Target, a cyclophilin-like domain-containing protein: MSFTKFLTPVAALCVAASMACAQETKGDSMIPITVTAGETVLTATLDDTPAGRDFAALMPLELTLRDYHGIEKIADLPRKLDTTGAPRAYEPKTGDITLYAPWGNLAIFYKPFANSPGLVRLGAFDGSLEALMSNPTVRFERAE

Starting minibinder, 89 residues: DDEELEKLVEAAKKVIEEHKNIAKEDLSDSELEPLAREHIQVLRAFLFYYMELARKNPDSPRVAQVKKLLDELEKVDKLWYELVKRRQQ

Computed backbone of the complex, before any changes:
């Protein structure tokens, strides 16, 4: 078994990540991603904001979602996100992907909710998120 | 400023008192949902304001007071979480 110097993949990964960050679109303020739930691949679109880009930078990311009060799915994130320039509050719509800044957790809304201080919109699913209801472990990846 | 915090303190006290027995109530899902929404809305606003207050004046006696209410709200949140989890079995 050859350990092909795992450091080499890290260097290549850093270059790719740097190019992806430098190549964030100036004419299209959107970051397409996929969310794999069981055998279903969902698509979502992140905002080109500091928080949206910082969430994308965590990918590939696997999270186990928990239900929160029958309104949203939540999960802890591995680090705090950069919320520079975000409004102080947000009113979520069904399909929204958000961050609750005081706790630093991801919150995906499958019902609308009232304007909430501390919520930051990251983006939204492009269509139905039904697959998330029966598949708590999901994998987030940047789309190509 | 202080007036906004006092309104939120009163809202927090209301939720703490009215929801402390939520797990013992025999309520339908449709009856529970508006109560859960009230709880979440108060908790989110209260925690956000607490975090801002604590950053600005961490040693203030007011911060310590508000922290005690936050601890009570978090206990109510745990009751809600366990109630909703059981009903989703």
């Amino acid at each position: 078994m050859s350990f092909t110097k795992f450091l080499t993949p890290v260097a290549a990964l850093c270059v790719a990540a740097s190019m992806a960050c430098a190549q964030e679109t100036k004419g299209d303020s959107m970051i397409p991603i996929t969310v794999t739930a069981g055998e279903t691949v969902l698509t979502a679109t992140l905002d080109d904001t500091p928080a949206g880009r910082d969430f994308a930078a965590l990918m590939p990311l696997e999270l186990t979602l928990r239900d929160y009060h029958g309104i949203e799915k939540i999960a802890d994130l591995p680090r705090k996100l950069d919320t520079t320039g975000a409004p102080r509050a947000y009113e979520p719509k069904t399909g929204d992907i958000t961050l609750y800044a005081p706790w630093g957790n991801l919150a995906i809304f499958y019902k609308p909710f009232a304007n909430s201080p501390g919520l930051v919109r990251l983006g939204a699913f492009d269509g139905s998120l039904e697959a998330l209801m029966s598949n708590p472990t999901v994998r987030f990846e940047r789309a190509e | 400023d202080d007036e906004e915090l006092e309104k939120l303190v009163e809202a927090a006290k209301k939720v703490i008192e009215e929801h402390k027995n939520i797990a013992k109530e025999d309520l339908s899902d449709s009856e529970l949902e508006p109560l859960a929404r009230e709880h979440i809305q108060v908790l989110r606003a209260f925690l956000f304001y607490y975090m801002e207050l604590a950053r600005k004046n961490p040693d203030s006696p007011r911060v310590a007071q508000v922290k005690k209410l936050l601890d009570e709200l978090e206990k109510v949140d745990k009751l809600w979480y366990e109630l909703v989890k059981r009903r989703q079995q």

The site comprised target strand residues Tyr68, Ile71, Glu72, Tyr100, Phe109 and Pro117, together with loops bearing His69, Arg88, Pro102, Trp103 and Lys111 to Ala114. The binder laid helix 2 across this surface, while helix 3 met the edge around target Asp67, Tyr68 and His69. All structures and effects on binding described here came from prediction, not from experiment. Mutations were made only in the binder, and each mutant was compared with the baseline, the best design up to that point.

Ala36Gln, Leu43Asp, Ala45Lys and Glu74Ala together were predicted to diminish binding. Gln36 gained a hydrogen bond to target His69, and Lys45 still rested on target Pro117. However, Asp43 gave up the leucine's packing on target Trp103, and binder Asp77 lost its hold on target Tyr68. Placing a carboxylate where a hydrophobic side chain had covered an aromatic ring may have been costly.

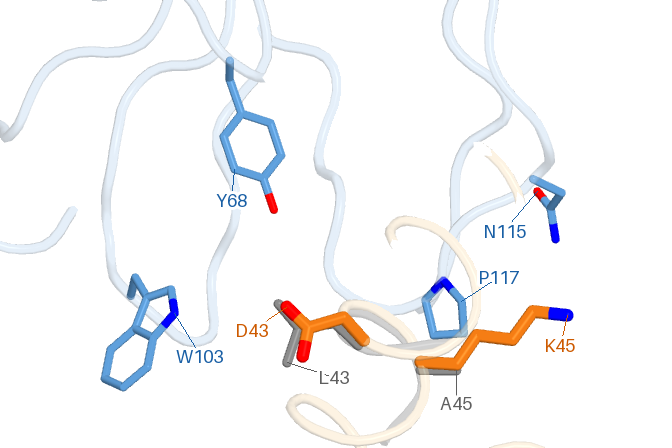
Leu43Asp and Ala45Lys near target Tyr68, Trp103 and Pro117, with old side chains in gray, new ones in orange and target residues in blue. The close-ups each come from a single predicted structure, whose polar contacts are dashed; only those that persist from model to model count as bonds in the text.

With Arg37His, Ile40Val, Glu52Thr and Asp77Leu, predicted affinity fell sharply. No reliable pose emerged, so only the former contacts could be assessed. Arg37 had lain on target Ile71 and Phe113, Ile40 on Tyr68, His69 and Phe113, and Glu52 and Asp77 had made polar bonds at opposite ends of the site. Shortening the first two while removing both charges probably weakened several attachments at once.

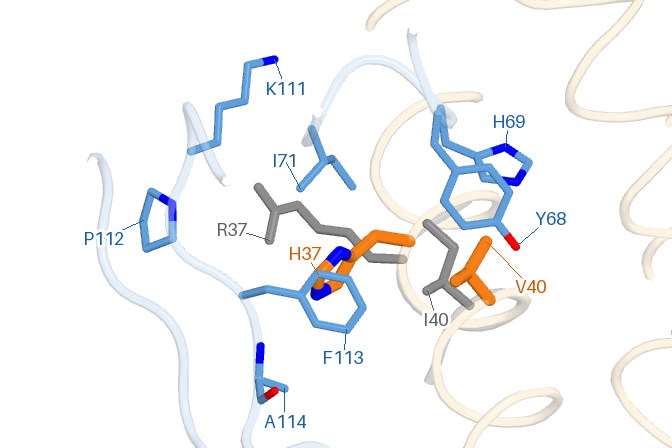
Arg37His and Ile40Val, laid onto the baseline pose, near target Tyr68, His69, Ile71 and Phe113.

The mutant carrying Glu33Lys, Leu43Phe, Glu74Gln and Asp77Asn was a much poorer predicted binder. Phe43 preserved packing on target Trp103, but Lys33 replaced a salt bridge to target Lys111 with a pairing of like charges. Asn77, although similar in size to aspartate, made neither hydrogen bond to target Tyr68 and His69. Repulsion and the loss of these bonds were both plausible causes.

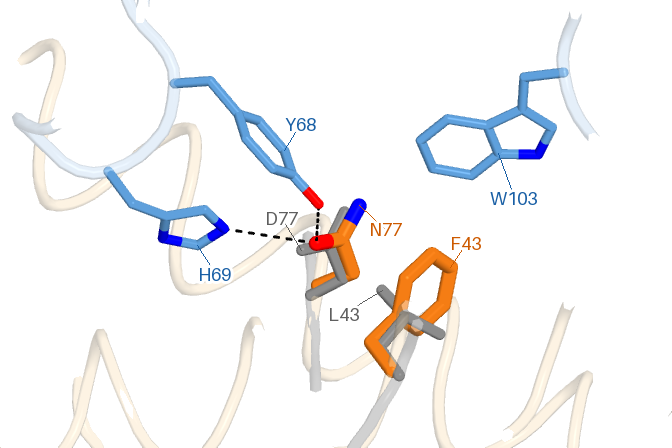
Asp77Asn and Leu43Phe beside target Tyr68, His69 and Trp103.

Arg37Lys, Arg44Ala, Ala45Ile and Leu47Pro had a strongly negative predicted effect, and the complex could not be modelled with confidence. Arg44 had formed a salt bridge with target Glu72, packed on target Tyr100 and shared a backbone hydrogen bond with it. Alanine could supply neither its charge nor its reach. Proline, lacking an amide hydrogen, may also have distorted helix 2 where it crossed target Pro102 and Trp103.

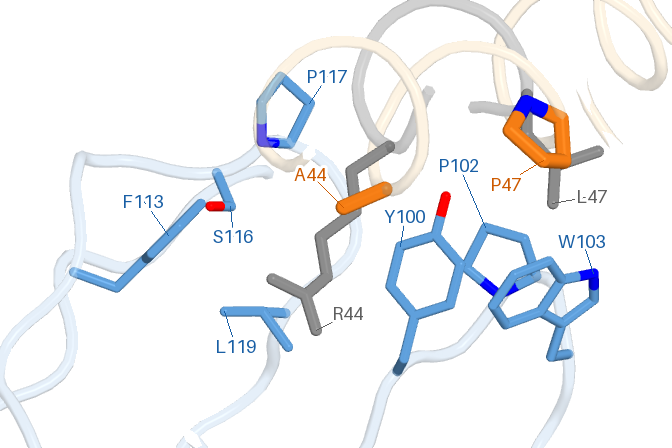
Arg44Ala and Leu47Pro, laid onto the baseline pose, near target Tyr100, Pro102 and Trp103.

Predicted binding was reduced by Asp77Ser and Val84Leu. Leu84 packed on target His69 as valine had, whereas the shorter, uncharged Ser77 only grazed target Tyr68 and lost both hydrogen bonds. Binder Gln88 also released target Asp67. As with asparagine, a neutral polar group at position 77 seemed unable to stand in for the carboxylate.

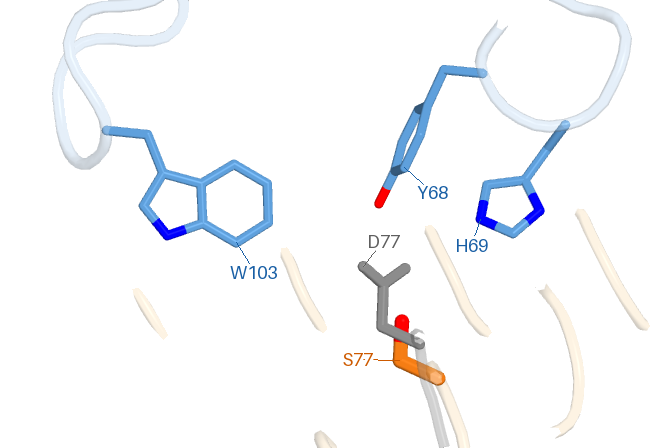
Asp77Ser beside target Tyr68, His69 and Trp103.

Arg37Tyr and Tyr81Glu left predicted binding essentially unchanged, and the baseline was kept. Tyr37 reproduced the arginine's packing on target Ile71 and Phe113 and its hydrogen bond to the Pro112 backbone. Position 81 made only marginal contact before and after, and the bond from binder Gln88 to target Asp67 disappeared. This suggested that position 37 needed a broad packing surface and a hydrogen-bonding tip more than a charge.

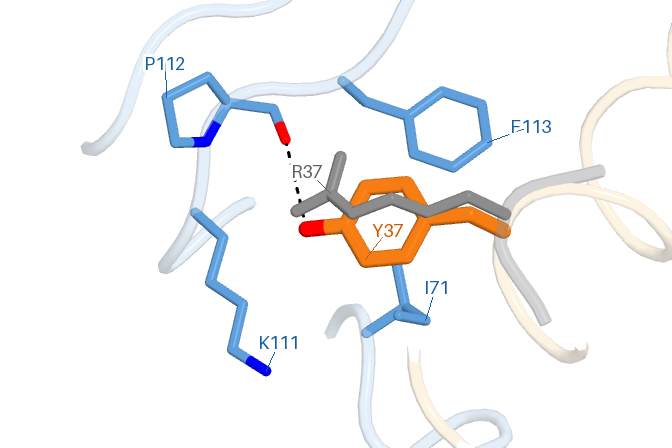
Arg37Tyr beside target Ile71, Lys111, Pro112 and Phe113.

Leu43Gln, Arg44Asn, Ala45Gly and Trp80Tyr were predicted to diminish binding greatly. No dependable pose was obtained. The original residues had contacted target Trp103, Glu72 and Tyr100, Pro117, and His69, respectively. Asparagine could not have maintained the salt bridge to Glu72, and glycine tends to destabilize helices, but the individual contributions could not be separated.

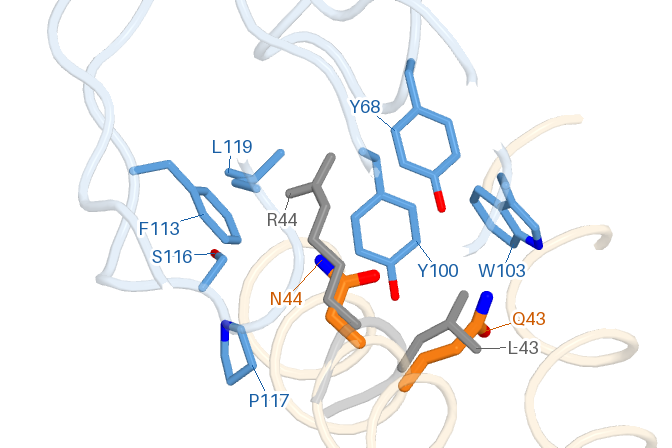
Arg44Asn and Leu43Gln, laid onto the baseline pose, near target Tyr100, Trp103 and Phe113.

For Glu33Ala with Gln41Ala, predicted affinity fell steeply, again without a trustworthy pose. The truncations removed the charge that had paired with target Lys111 and the side chain that had rested on target Phe113. Both belonged to the same target loop, so its attachment may have been loosened at two points, although neither mutation was tested alone.

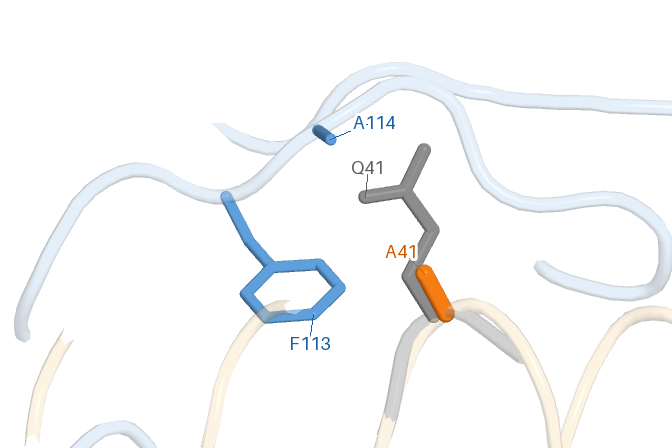
Gln41Ala, laid onto the baseline pose, near target Phe113 and Ala114.

His39Gln and Leu47Ala were predicted to boost binding, and both were carried into a new baseline. Position 39 remained in faint contact with target His69. Ala47 retained packing on target Trp103 but no longer reached Tyr100 or Pro102, and binder Met51 now packed on Pro102. A smaller residue may have let the helix settle more comfortably, though the contacts did not clearly explain the gain. The salt bridge from binder Glu33 to target Lys111 was lost, indicating that it was dispensable here.

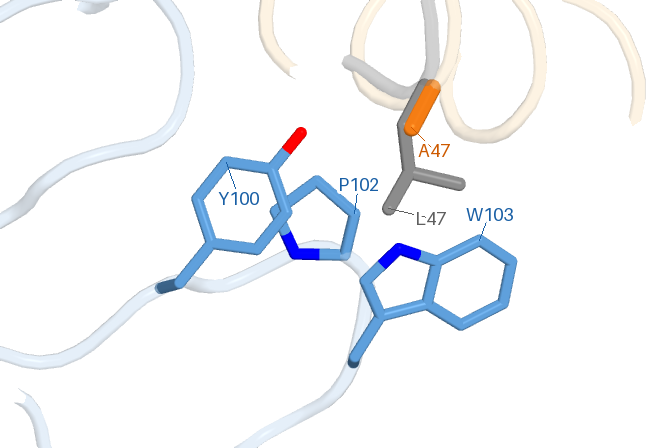
Leu47Ala, with the old binder laid onto the new pose, beside target Tyr100, Pro102 and Trp103.

The predicted effect of Lys14Phe, Glu18Trp, Tyr81Phe and Gln88Asn was strongly negative. The pose shifted, and the new aromatics on helix 1, at positions that had made no stable contact, engaged the target's N-terminal Lys5, Phe6 and Pro9. Meanwhile, position 81 lost the packing on target Tyr68 that it had in this baseline, and Asn88 made no bond to target Asp67. The exposed hydrophobic patch may have favored outlying contacts at the expense of the main site.

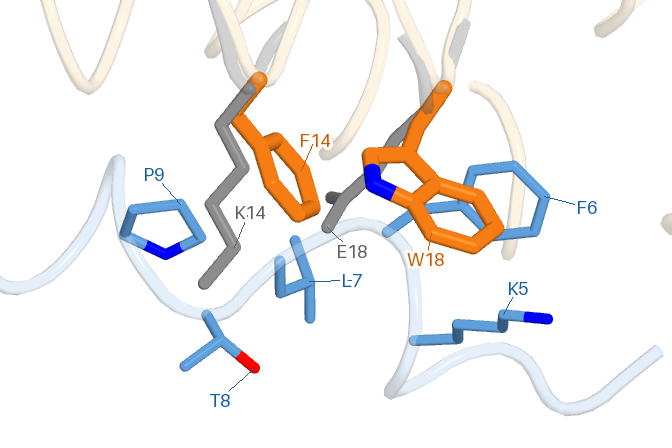
Lys14Phe and Glu18Trp, with the old binder laid onto the new pose, beside target Lys5, Phe6 and Pro9.

Lys14Leu, Glu38Asp, Glu52Gln and Trp80Arg gave a far poorer predicted binder. Positions 14 and 38 stayed clear of the target. Neutral Gln52 lost the salt bridge to target Arg88, and Arg80 only brushed target His69, against which tryptophan had packed. The missing charge pair was a likely contributor, and removing the large tryptophan might also have disturbed the binder's own packing.

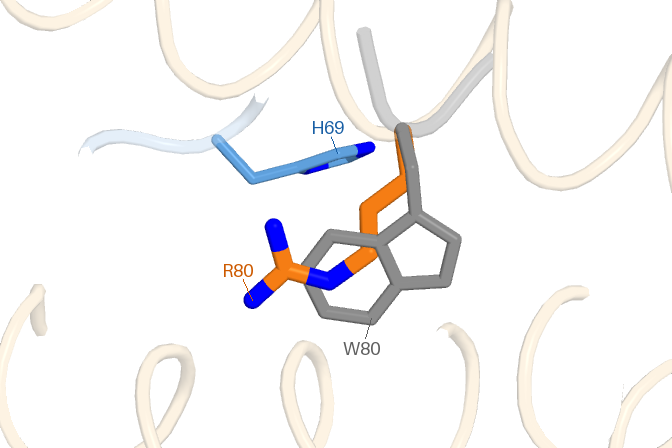
Trp80Arg beside target His69.

Predicted binding was reduced with Arg37Tyr and Arg44Lys. Lys44 preserved the interactions with target Glu72 and Tyr100 and added packing on Phe113. Tyr37, unlike in its earlier appearance, left target Ile71 and moved its backbone hydrogen bond from Pro112 to Ala114. Binder Ile40 and Trp80 also lost contact with target Tyr68 and His69, respectively. The fit of tyrosine thus appeared to depend on its surroundings, although neither mutation could be blamed alone.

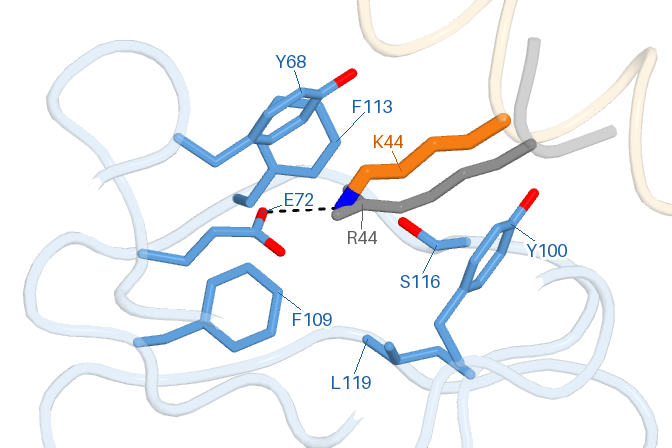
Arg44Lys near target Glu72, Tyr100 and Phe113.

With Lys14Glu, Glu38Ala, Ile40Phe and Phe48Tyr, predicted affinity dropped markedly. Positions 14 and 38 again made no lasting contact. Tyr48 kept the phenylalanine's target partners, Arg88, Pro102, Pro117 and Gly118, and Phe40 additionally reached target Glu72. The pose shifted, however, separating binder Arg37 from target Pro112 and Phe113, and binder Glu52 from target Arg88. Extra bulk at the interface may have displaced helix 2.

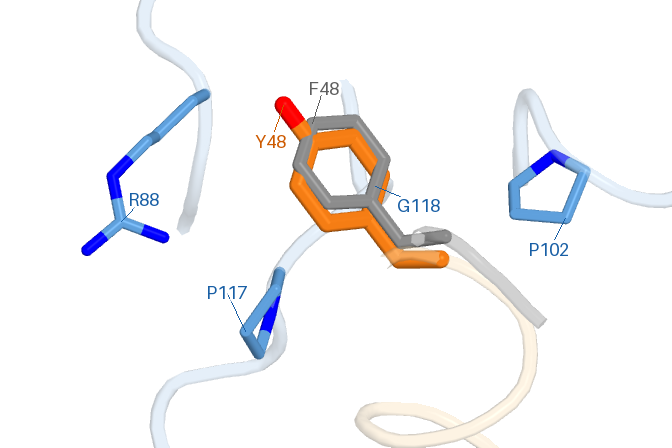
Phe48Tyr among target Arg88, Pro102, Pro117 and Gly118.

Ala11His, Arg37Leu, Ile40Phe and Arg44Glu were predicted to diminish binding severely, leaving no credible pose. Position 11 had been outside the interface. Glu44 reversed the charge that had paired with target Glu72, presumably turning attraction into repulsion. In addition, the leucine side chain could not hydrogen-bond to target Pro112, and Phe40 again enlarged a closely packed position.

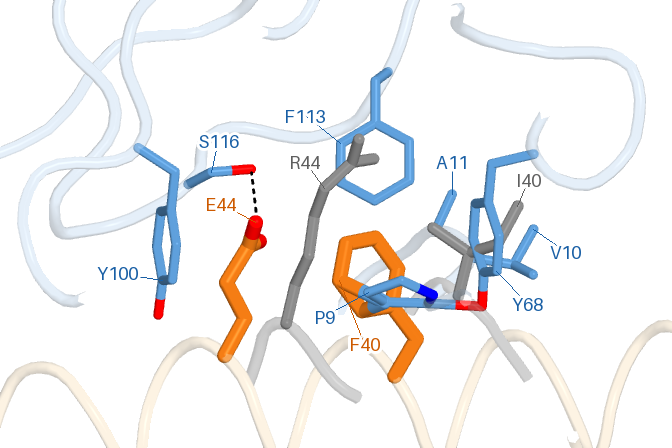
Arg44Glu and Ile40Phe with target Tyr68, Tyr100 and Phe113.

Lys14Tyr, Arg37Leu, Glu38Tyr and Gln88Arg also produced a large fall in predicted affinity. Neither tyrosine engaged the target steadily. Leu37 packed on target Ile71 and Phe113 but lacked the bond to the Pro112 backbone. The new arginine at binder position 88 lost the hydrogen bond to target Asp67 and lay close to the similarly charged target Lys111. Binder Trp80 and Val84 left target His69, so repulsion may have pushed that end of helix 3 away.

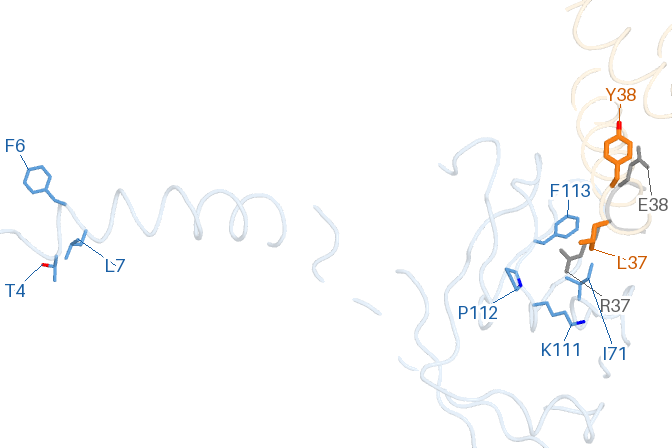
Arg37Leu and Glu38Tyr with target Phe6, Ile71, Pro112 and Phe113.

Predicted binding was improved by Arg44Lys, Met51Ala, Tyr81Leu and Val84Glu, and all four were retained. Lys44 kept the interactions with target Glu72 and Tyr100 and also packed on Trp103, while Ala51 withdrew from target Pro102. On helix 3, Leu81 packed on both target Tyr68 and His69, and Glu84 and Asp77 each gained a hydrogen bond to His69. Binder Ile40, Trp80 and Gln88 lost contacts along this edge. Because Lys44 had also appeared in a poorer mutant, the reworked grip on His69 was an attractive, though unproven, explanation.

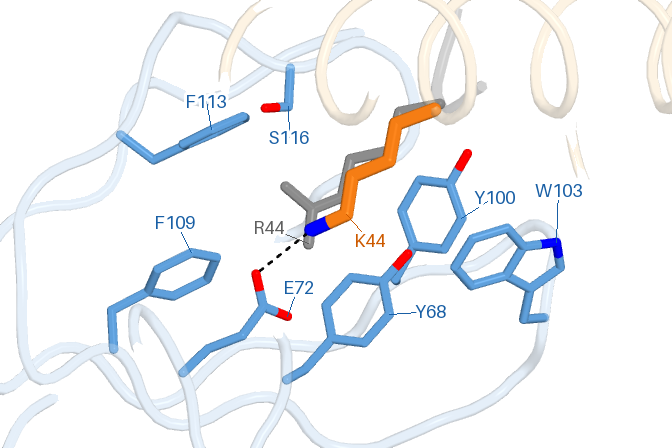
Arg44Lys near target Glu72, Tyr100, Trp103 and Phe113.

The best design overall combined His39Gln, Arg44Lys, Leu47Ala, Met51Ala, Tyr81Leu and Val84Glu. It was a better predicted binder than the starting design, with a confidently modelled interface.

Final sequence: DDEELEKLVEAAKKVIEEHKNIAKEDLSDSELEPLAREQIQVLKAFAFYYAELARKNPDSPRVAQVKKLLDELEKVDKLWLELEKRRQQ

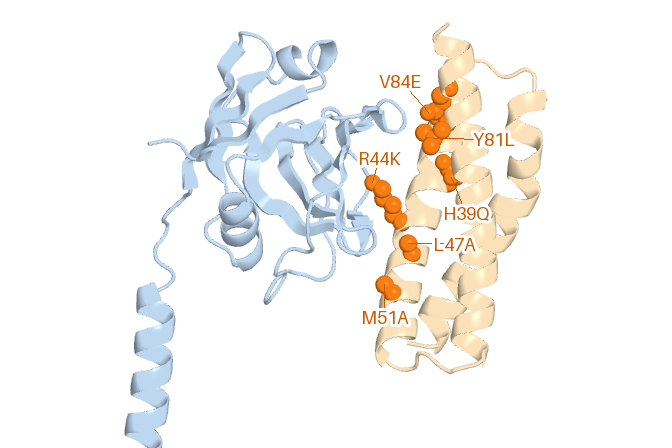
The whole final complex, with the target in pale blue, the binder in pale orange and side chains that differed from the start as orange spheres.

On helix 2, the predictions favored a long cation, lysine or arginine, at position 44 against target Glu72 and Tyr100, and glutamate at 52 opposite target Arg88. Around target Phe113, they favored isoleucine at 40, glutamine at 41 and a large hydrogen-bond donor at 37, most dependably arginine. Leu43 covered target Trp103, Ala45 and Phe48 met target Pro117, and alanine sufficed at 47 and 51. On helix 3, the preferred arrangement around target Tyr68 and His69 was aspartate at 77, leucine at 81 and glutamate at 84.

The predictions disfavored mutants with short or acidic residues at 44, uncharged residues at 52 or 77, added bulk at 40 and 48, cations near target Lys111, proline or glycine within helix 2, or exposed aromatics on helix 1. Since every mutant combined several mutations, these preferences remained inferences.